Researcher: The target is a BppU N-terminal domain-containing protein from an Akkermansiaceae bacterium: MPIIRKVTDIAAAGTFFPLQGSQYEYLPFNALIEFAIVNRDATGTNDLKATVYSGSDVLQEQANVDVKATATAVYPDDFLLQDVAAAGERIGVQLDSVASANAICLTVVRITPL

The starting binder is a nanobody, numbered sequentially rather than by an antibody scheme: QVQLQESGGGLVQAGGSLRLSCAASGSISSLRVMGWYRQAPGKEREFVAGIFSHGYAIYADSVKGRFTISRDNAKNTVYLQMNSLKPEDTAVYYCAVLKSNNVDEDYVTESDVDYWGQGTQVTVSS

Here is the predicted structure of the unmutated complex.
């Protein structure tokens, strides 16, 4: 079962794509896809928004990313977004930050072949 | 136009400690991910530890709990504190600046590196 763990440095306002260019950005097989997105901003003041998609399906749009003190993703509790996707479909996460606060975003994707 | 200068290598007995330093000069942002790789004789260069601008650190499994990476952004300097050294830690240690601030925590390789240092020898005797 492939698992992707991307650490993204959100040092300034902007848009970020943690899964772009990764090995499983385009699924090689039909799969259950489970996403966890965790903001490691210990101050709790960063305005980080996530959009999560699987093929043409938007699973979440511009939602606040929860700040988590441990900076880890705990299965299953933190994997609240899921989809069943076909081989050849593209998966992705778009992170949008309007703040200049420092944040480290953890994006974890569990990929269970079906 | 980026230069990385390592220091602190040497000979140490097993169970001992060393602290490596790497000073970055030239046109380099303090926001870059920096790290350490190592190459033992006859082996490929492997990732050891990396540190993000905010101090978040990632480690190869073989060094977790024994090595600590840190940085001083005002000096553009990274440090590697190596404790409980083993003979298998013997290698040339290279400082590196990574290409991207978006890093696959489980799969960090040479292809992620933008700039390399010249290396410093660490030898751990049994």
């Amino acid at each position: 079962m492939p698992i992707i763990r991307k650490v993204t440095d959100i040092a300034a306002a902007g848009t970020f794509f943690p899964l772009q260019g990764s090995q499983y950005e385009y699924l090689p097989f039909n799969a259950l896809i489970e996403f966890a997105i965790v903001n490691r901003d210990a101050t709790g003041t960063n305005d980080l928004k996530a959009t999560v998609y699987s093929g043409s399906d938007v699973l979440q749009e511009q939602a606040n990313v929860d700040v988590k003190a441990t900076a880890t993703a705990v299965y299953p509790d933190d994997f609240l977004l899921q989809d069943v996707a076909a081989a050849g479909e593209r998966i992705g996460v778009q992170l949008d930050s309007v703040a200049s606060a420092n944040a480290i975003c953890l994006t974890v994707v569990r990929i269970t072949p079906l | 136009q980026v230069q990385l200068q390592e220091s602190g290598g040497g000979l140490v007995q097993a169970g001992g400690s060393l602290r490596l330093s790497c000073a970055a000069s030239g046109s380099i942002s303090s926001l870059r991910v920096m790290g350490w790789y190592r190459q033992a004789p006859g082996k490929e260069r492997e990732f050891v530890a990396g540190i993000f601008s905010h101090g978040y650190a990632i480690y190869a499994d073989s060094v977790k709990g024994r090595f600590t990476i840190s940085r001083d952004n005002a000096k553009n300097t990274v440090y590697l504190q190596m404790n409980s050294l083993k003979p298998e830690d013997t290698a040339v240690y290279y400082c590196a600046v990574l290409k991207s601030n978006n890093v696959d925590e489980d799969y960090v390789t040479e292809s992620d590196v933008d700039y390399w240092g010249q290396g410093t020898q660490v030898t751990v005797s049994s």

Modeller: None of these binders has been made or tested, so structures and binding effects alike are predictions.

Researcher: The first variant carries I28T and H54D. Binder Ile28, in CDR1, has no steady target contact; His54, in CDR2, hydrogen-bonds to target Asp9 and Asn102 and touches Ala11 and Ile104. Can this variant out-bind the starting design?

Modeller: Yes, it is predicted to, and it becomes the template for further mutations. Asp54 keeps the contact with target Ile104 and forms a salt bridge with Arg40. Binder Arg32 now reaches target Asp9, while binder Ser53 loses its hydrogen bond there. Thr28 makes no steady contact, so the charge pair is a plausible cause, though this variant cannot separate the mutations.

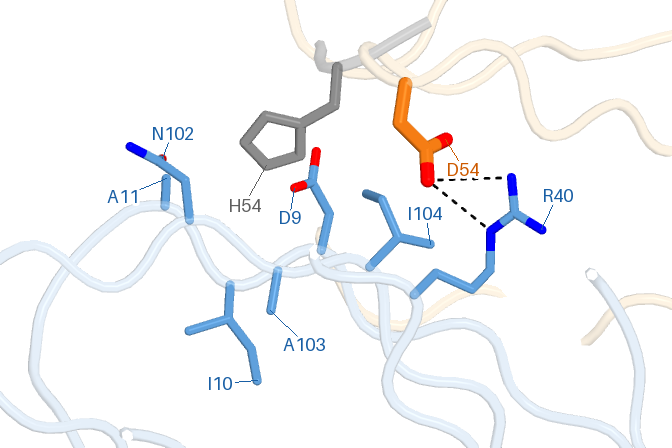
H54D near target Asp9, Arg40 and Ile104, with the old side chain gray, the new one orange and target residues blue. In every panel, a dashed line is a polar contact in that particular model; the description keeps to bonds found in a majority of the models.

Researcher: Binder Asp54 pairs with target Arg40, and Asn101, in CDR3, shares a backbone hydrogen bond with target Asp9. What is the expected outcome of D54Y with N101R?

Modeller: Probably greatly diminished binding. No reliable complex emerges, so the new contacts are unknown. Losing the acid may contribute.

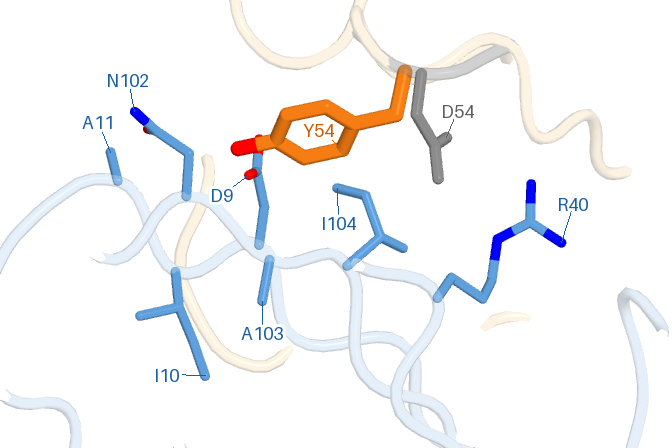
D54Y overlaid on the template's pose, near target Asp9, Arg40 and Ile104.

Researcher: D54H alone restores histidine in place of the aspartate that meets target Arg40 and Ile104. True or false: binding changes very little from the template.

Modeller: False; predicted binding deteriorates. His54 hydrogen-bonds to target Asn102 and touches Ile104, but the salt bridge disappears, as does binder Arg32's contact with target Asp9. This isolates the benefit of Asp54, probably its negative charge.

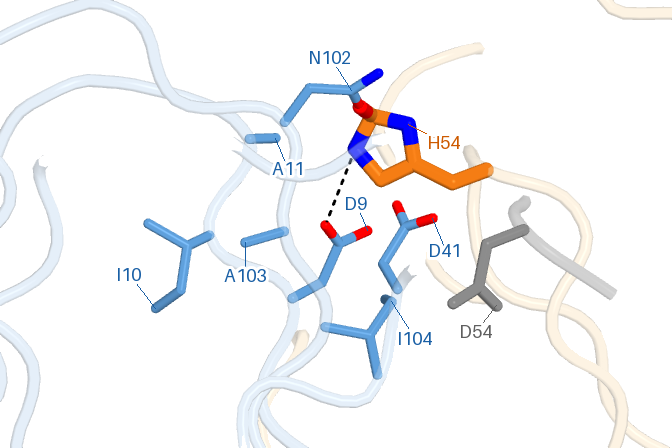
D54H near target Asp9, Asn102 and Ile104.

Researcher: Binder Ser53 only grazes target Ile104, and Val113, in CDR3, has no steady contact. Tell me whether S53V with V113A affects binding.

Modeller: It seems to: predicted binding improves, and both mutations join the template. Val53 still just brushes target Ile104 and Ala113 stays out of the interface, so the contacts don't explain the gain.

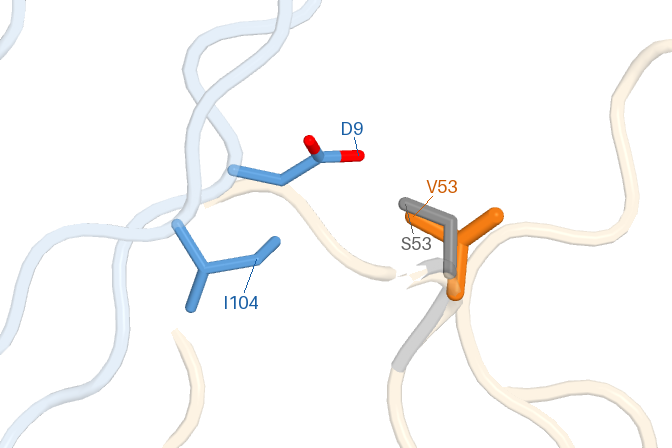
S53V beside target Asp9 and Ile104.

Researcher: In this template, Asp54 still pairs with target Arg40, while binder Asn101 only skims target Val7, Thr8 and Asp9. Could D54W with N101Y boost binding?

Modeller: No, it is expected to reduce binding sharply, and the binder cannot be placed with confidence. The lost charge or either bulky ring could be responsible.

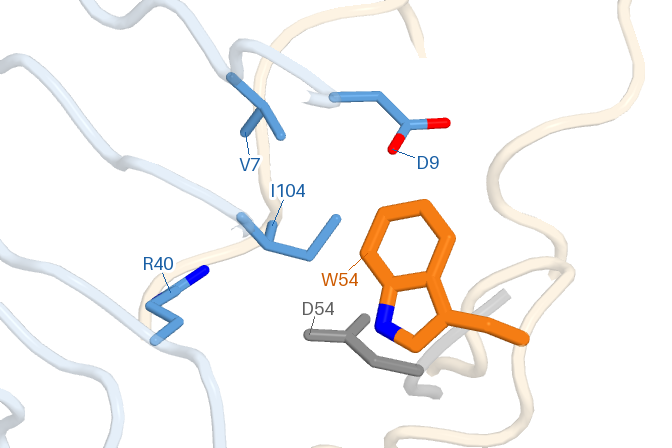
D54W near target Val7, Asp9, Arg40 and Ile104.

Researcher: Arg32, in CDR1, forms a salt bridge with target Asp9 and a hydrogen bond with target Asn102; binder Asn101 makes only light contact. Can the variant with R32L and N101L out-bind the template?

Modeller: No, it is predicted to fall far short, with no trustworthy binding arrangement. Leucine cannot supply arginine's polar interactions, although N101L may also hurt.

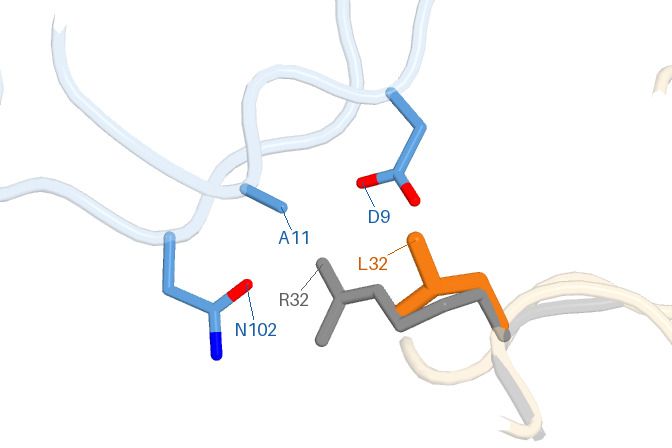
R32L overlaid on the template's pose, near target Asp9, Ala11 and Asn102.

Researcher: What is the expected outcome of R32F alone, replacing the arginine that holds target Asp9 and Asn102?

Modeller: Probably much weaker binding. Phe32 lies against target Val7, Thr8, Asp9 and Ile104, but binder Tyr56 loses target Leu106, and binder Asp106 loses its salt bridge with target Arg5. Nonpolar contact apparently cannot replace the charge pair.

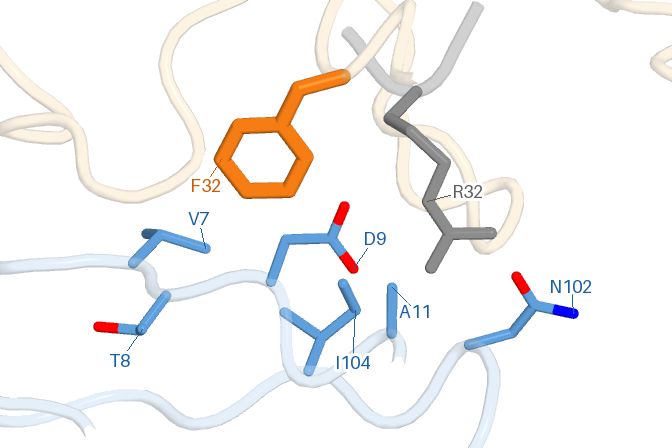
R32F among target Val7, Thr8, Asp9 and Ile104.

Researcher: Tyr56, in CDR2, rests against target Val7, Arg40 and Leu106. True or false: Y56R changes binding very little.

Modeller: False; predicted binding deteriorates severely, leaving no dependable structure. The ring probably suits this partly nonpolar patch, whereas arginine would bring a like charge near target Arg40.

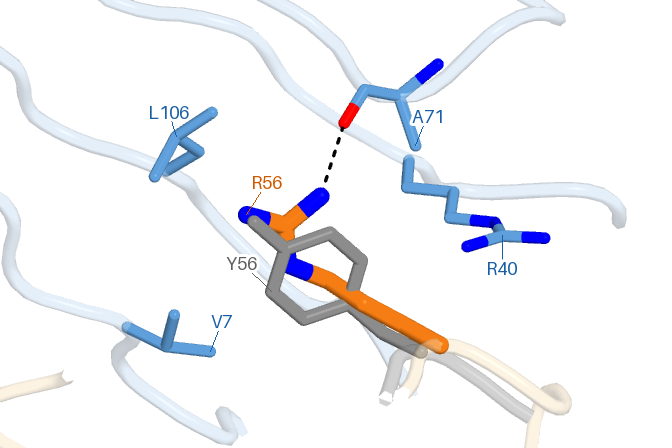
Y56R near target Val7, Arg40 and Leu106.

Researcher: Phe52, in CDR2, covers target Val7 and Ile104. The binder's own Asn102, in CDR3, touches target Pro18 and hydrogen-bonds to its backbone. Tell me whether F52S with N102S affects binding.

Modeller: It seems to: computed binding weakens greatly, and the binder's placement is uncertain. Serine may be too small for either job, but the two effects cannot be separated.

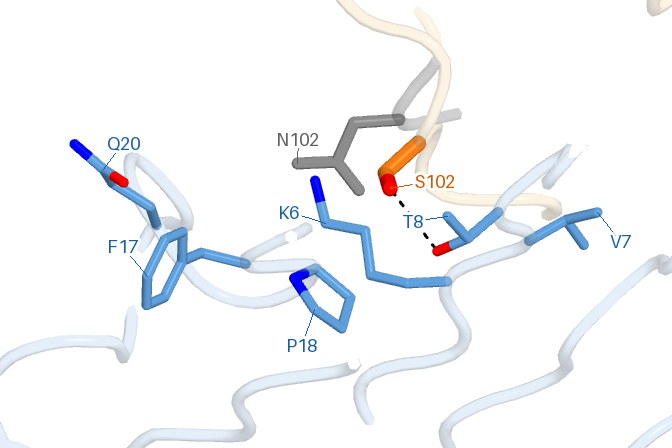
N102S near target Thr8, Phe17 and Pro18.

Researcher: F52L and D54T replace the ring on target Val7 and Ile104 and the acid facing target Arg40. Could they boost binding?

Modeller: No, a large reduction is predicted. Leu52 touches target Asp9 instead, and Thr54 meets target Asn102 and Ile104 without a salt bridge. Binder Val53 and Tyr56 gain hydrogen bonds, but Arg32 loses its salt bridge and hydrogen bond. The lost charge pairs and aromatic contact probably outweigh the gains.

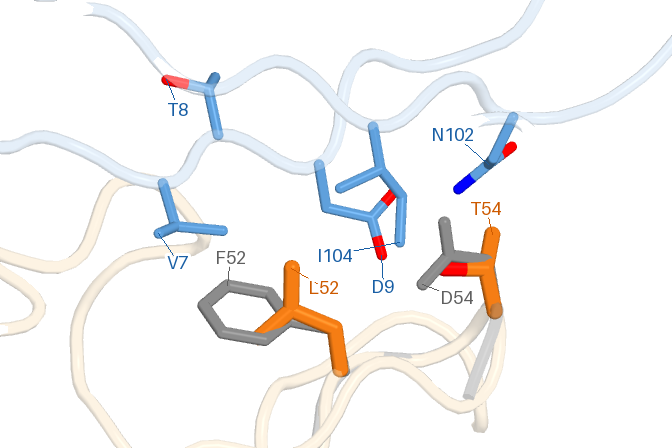
D54T and F52L near target Val7, Asp9 and Ile104, with the template overlaid on the new pose.

Researcher: D54K reverses the charge facing target Arg40. Can this variant out-bind the template?

Modeller: No, it is predicted to fall short. Lys54 finds a salt bridge with target Asp41, hydrogen-bonds to the backbone of target Asn102 and touches Ile104. That pairing seems less useful than the original, perhaps because target Arg40 is left beside another positive group.

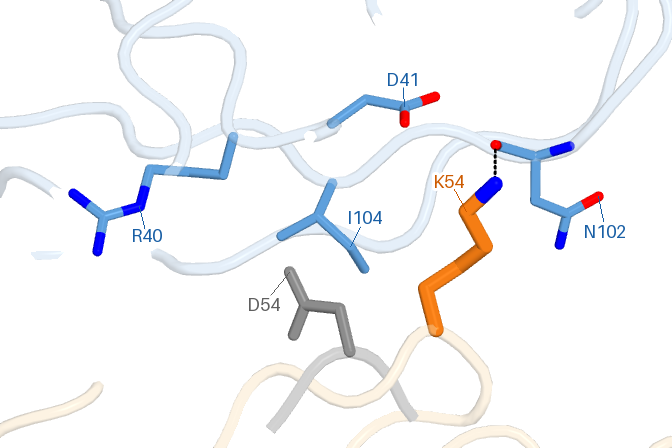
D54K near target Arg40, Asp41, Asn102 and Ile104.

Researcher: What is the expected outcome of D54Y alone, which swaps target Arg40's acidic partner for an aromatic ring?

Modeller: Probably greatly diminished binding. Tyr54 touches target Asn102, Ala103 and Ile104 and hydrogen-bonds to the first two. As with histidine and lysine, new contacts apparently fail to make up for the pairing with target Arg40.

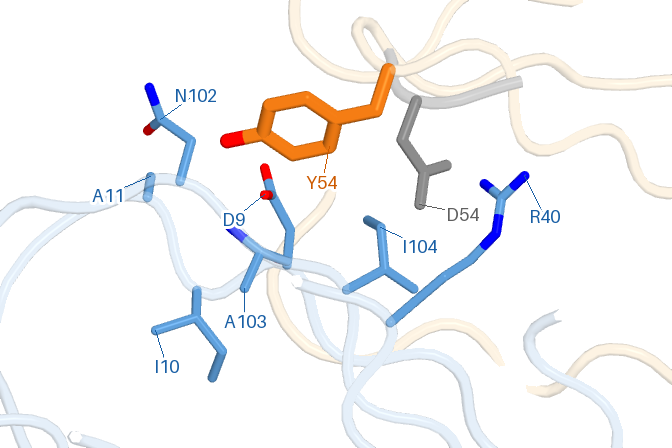
D54Y near target Arg40, Asn102, Ala103 and Ile104.

Researcher: R32Q puts a neutral, polar side chain where arginine engages target Asp9 and Asn102. True or false: binding changes very little.

Modeller: False; modelled binding deteriorates sharply. The binder docks differently, with Gln32 against target Lys6. Together with R32F, this suggests the position needs arginine's charge and reach.

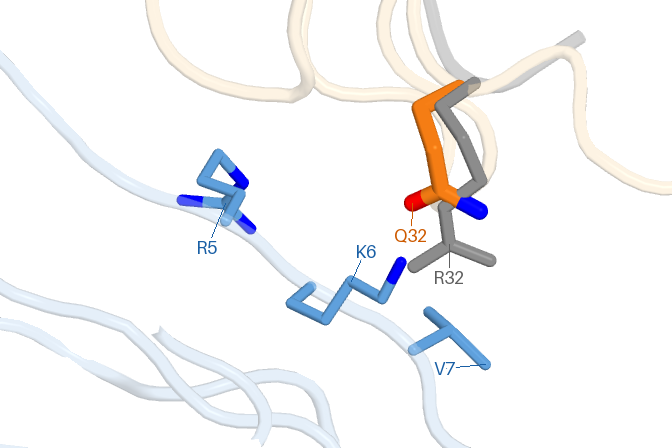
R32Q near target Arg5, Lys6 and Val7, with the template overlaid on the new pose.

Researcher: In CDR3, Asn102 hydrogen-bonds to the backbone of target Pro18, and binder Asp106 pairs with target Arg5. Tell me whether N102L with D106E affects binding.

Modeller: It seems to: predicted binding weakens greatly. Leu102 touches target Pro18 without the hydrogen bond, and the longer Glu106 scarcely meets target Arg5. Either lost polar interaction could matter.

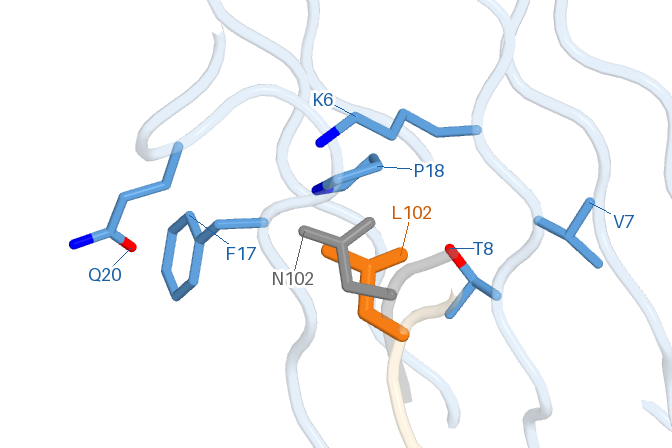
N102L near target Thr8, Phe17 and Pro18.

Researcher: Val33, in CDR1, makes no lasting contact with the target. Could V33A boost binding?

Modeller: Yes, it is predicted to, and the mutation joins the template. Ala33 makes no steady contact either, so the contacts offer no explanation. A smaller side chain might help neighbouring Arg32 settle, but that is conjecture.

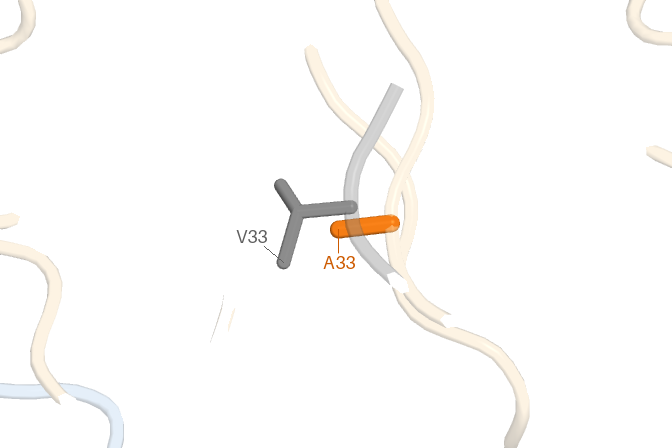
V33A, with no target residue close enough to be drawn.

Researcher: Binder Glu105 shares a backbone hydrogen bond with target Arg5 and touches target Val7, while binder Asp106 forms a salt bridge with that arginine. Can the variant with E105W and D106E out-bind the template?

Modeller: No, it is predicted to fall far short. Both positions keep those interactions, Trp105 adding target Lys6 and Glu106 adding target Ile3. However, binder Ser100 and Asn101 lose their backbone-to-backbone bonds with target Asp9, and binder Asn102 loses its bond to target Pro18. Despite some new hydrogen bonds, the loop probably fits less well.

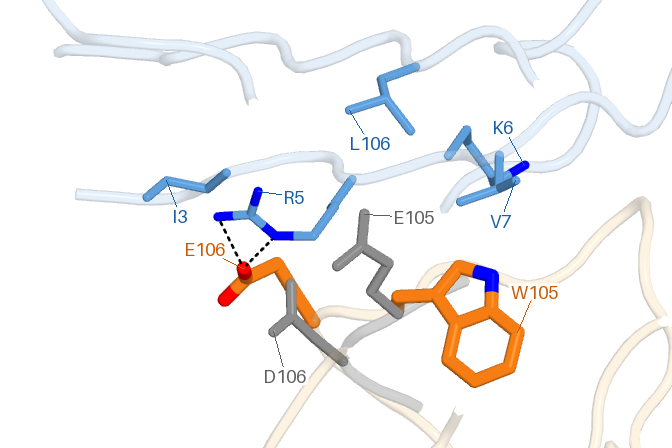
E105W and D106E near target Ile3, Arg5, Lys6 and Val7.

Researcher: Which design is best overall?

Modeller: The one carrying I28T, V33A, S53V, H54D and V113A, which has a confidently modelled interface and is predicted to bind far better than the start: QVQLQESGGGLVQAGGSLRLSCAASGSTSSLRAMGWYRQAPGKEREFVAGIFVDGYAIYADSVKGRFTISRDNAKNTVYLQMNSLKPEDTAVYYCAVLKSNNVDEDYVTESDADYWGQGTQVTVSS

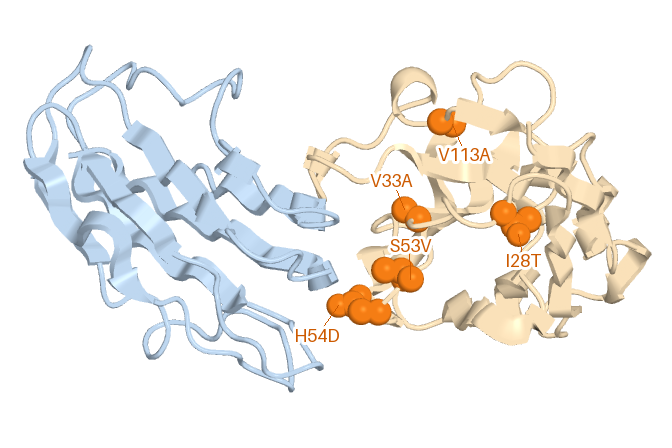
The final complex, with the target pale blue, the binder pale orange and side chains that differ from the start as orange spheres.

Researcher: What does this target want from a binder?

Modeller: The predictions favor matched charges: binder Arg32 against target Asp9, and binder Asp54 against target Arg40. They also favor aromatic rings at binder positions 52 and 56, covering target Val7, Ile104 and Leu106. In CDR3, they favor backbone pairing with the target strand from Arg5 to Asp9, with binder Asn102's amide reaching target Pro18 and the short acid Asp106 meeting target Arg5. The case for binder Phe52, Asn102 and Asp106 is less certain, since they change only alongside other mutations.

Small changes outside the main contacts, such as V33A, can improve predicted binding. The predictions argue against neutralizing position 32 or 54, placing positive charge near target Arg40, and trading backbone pairing for extra side-chain contact.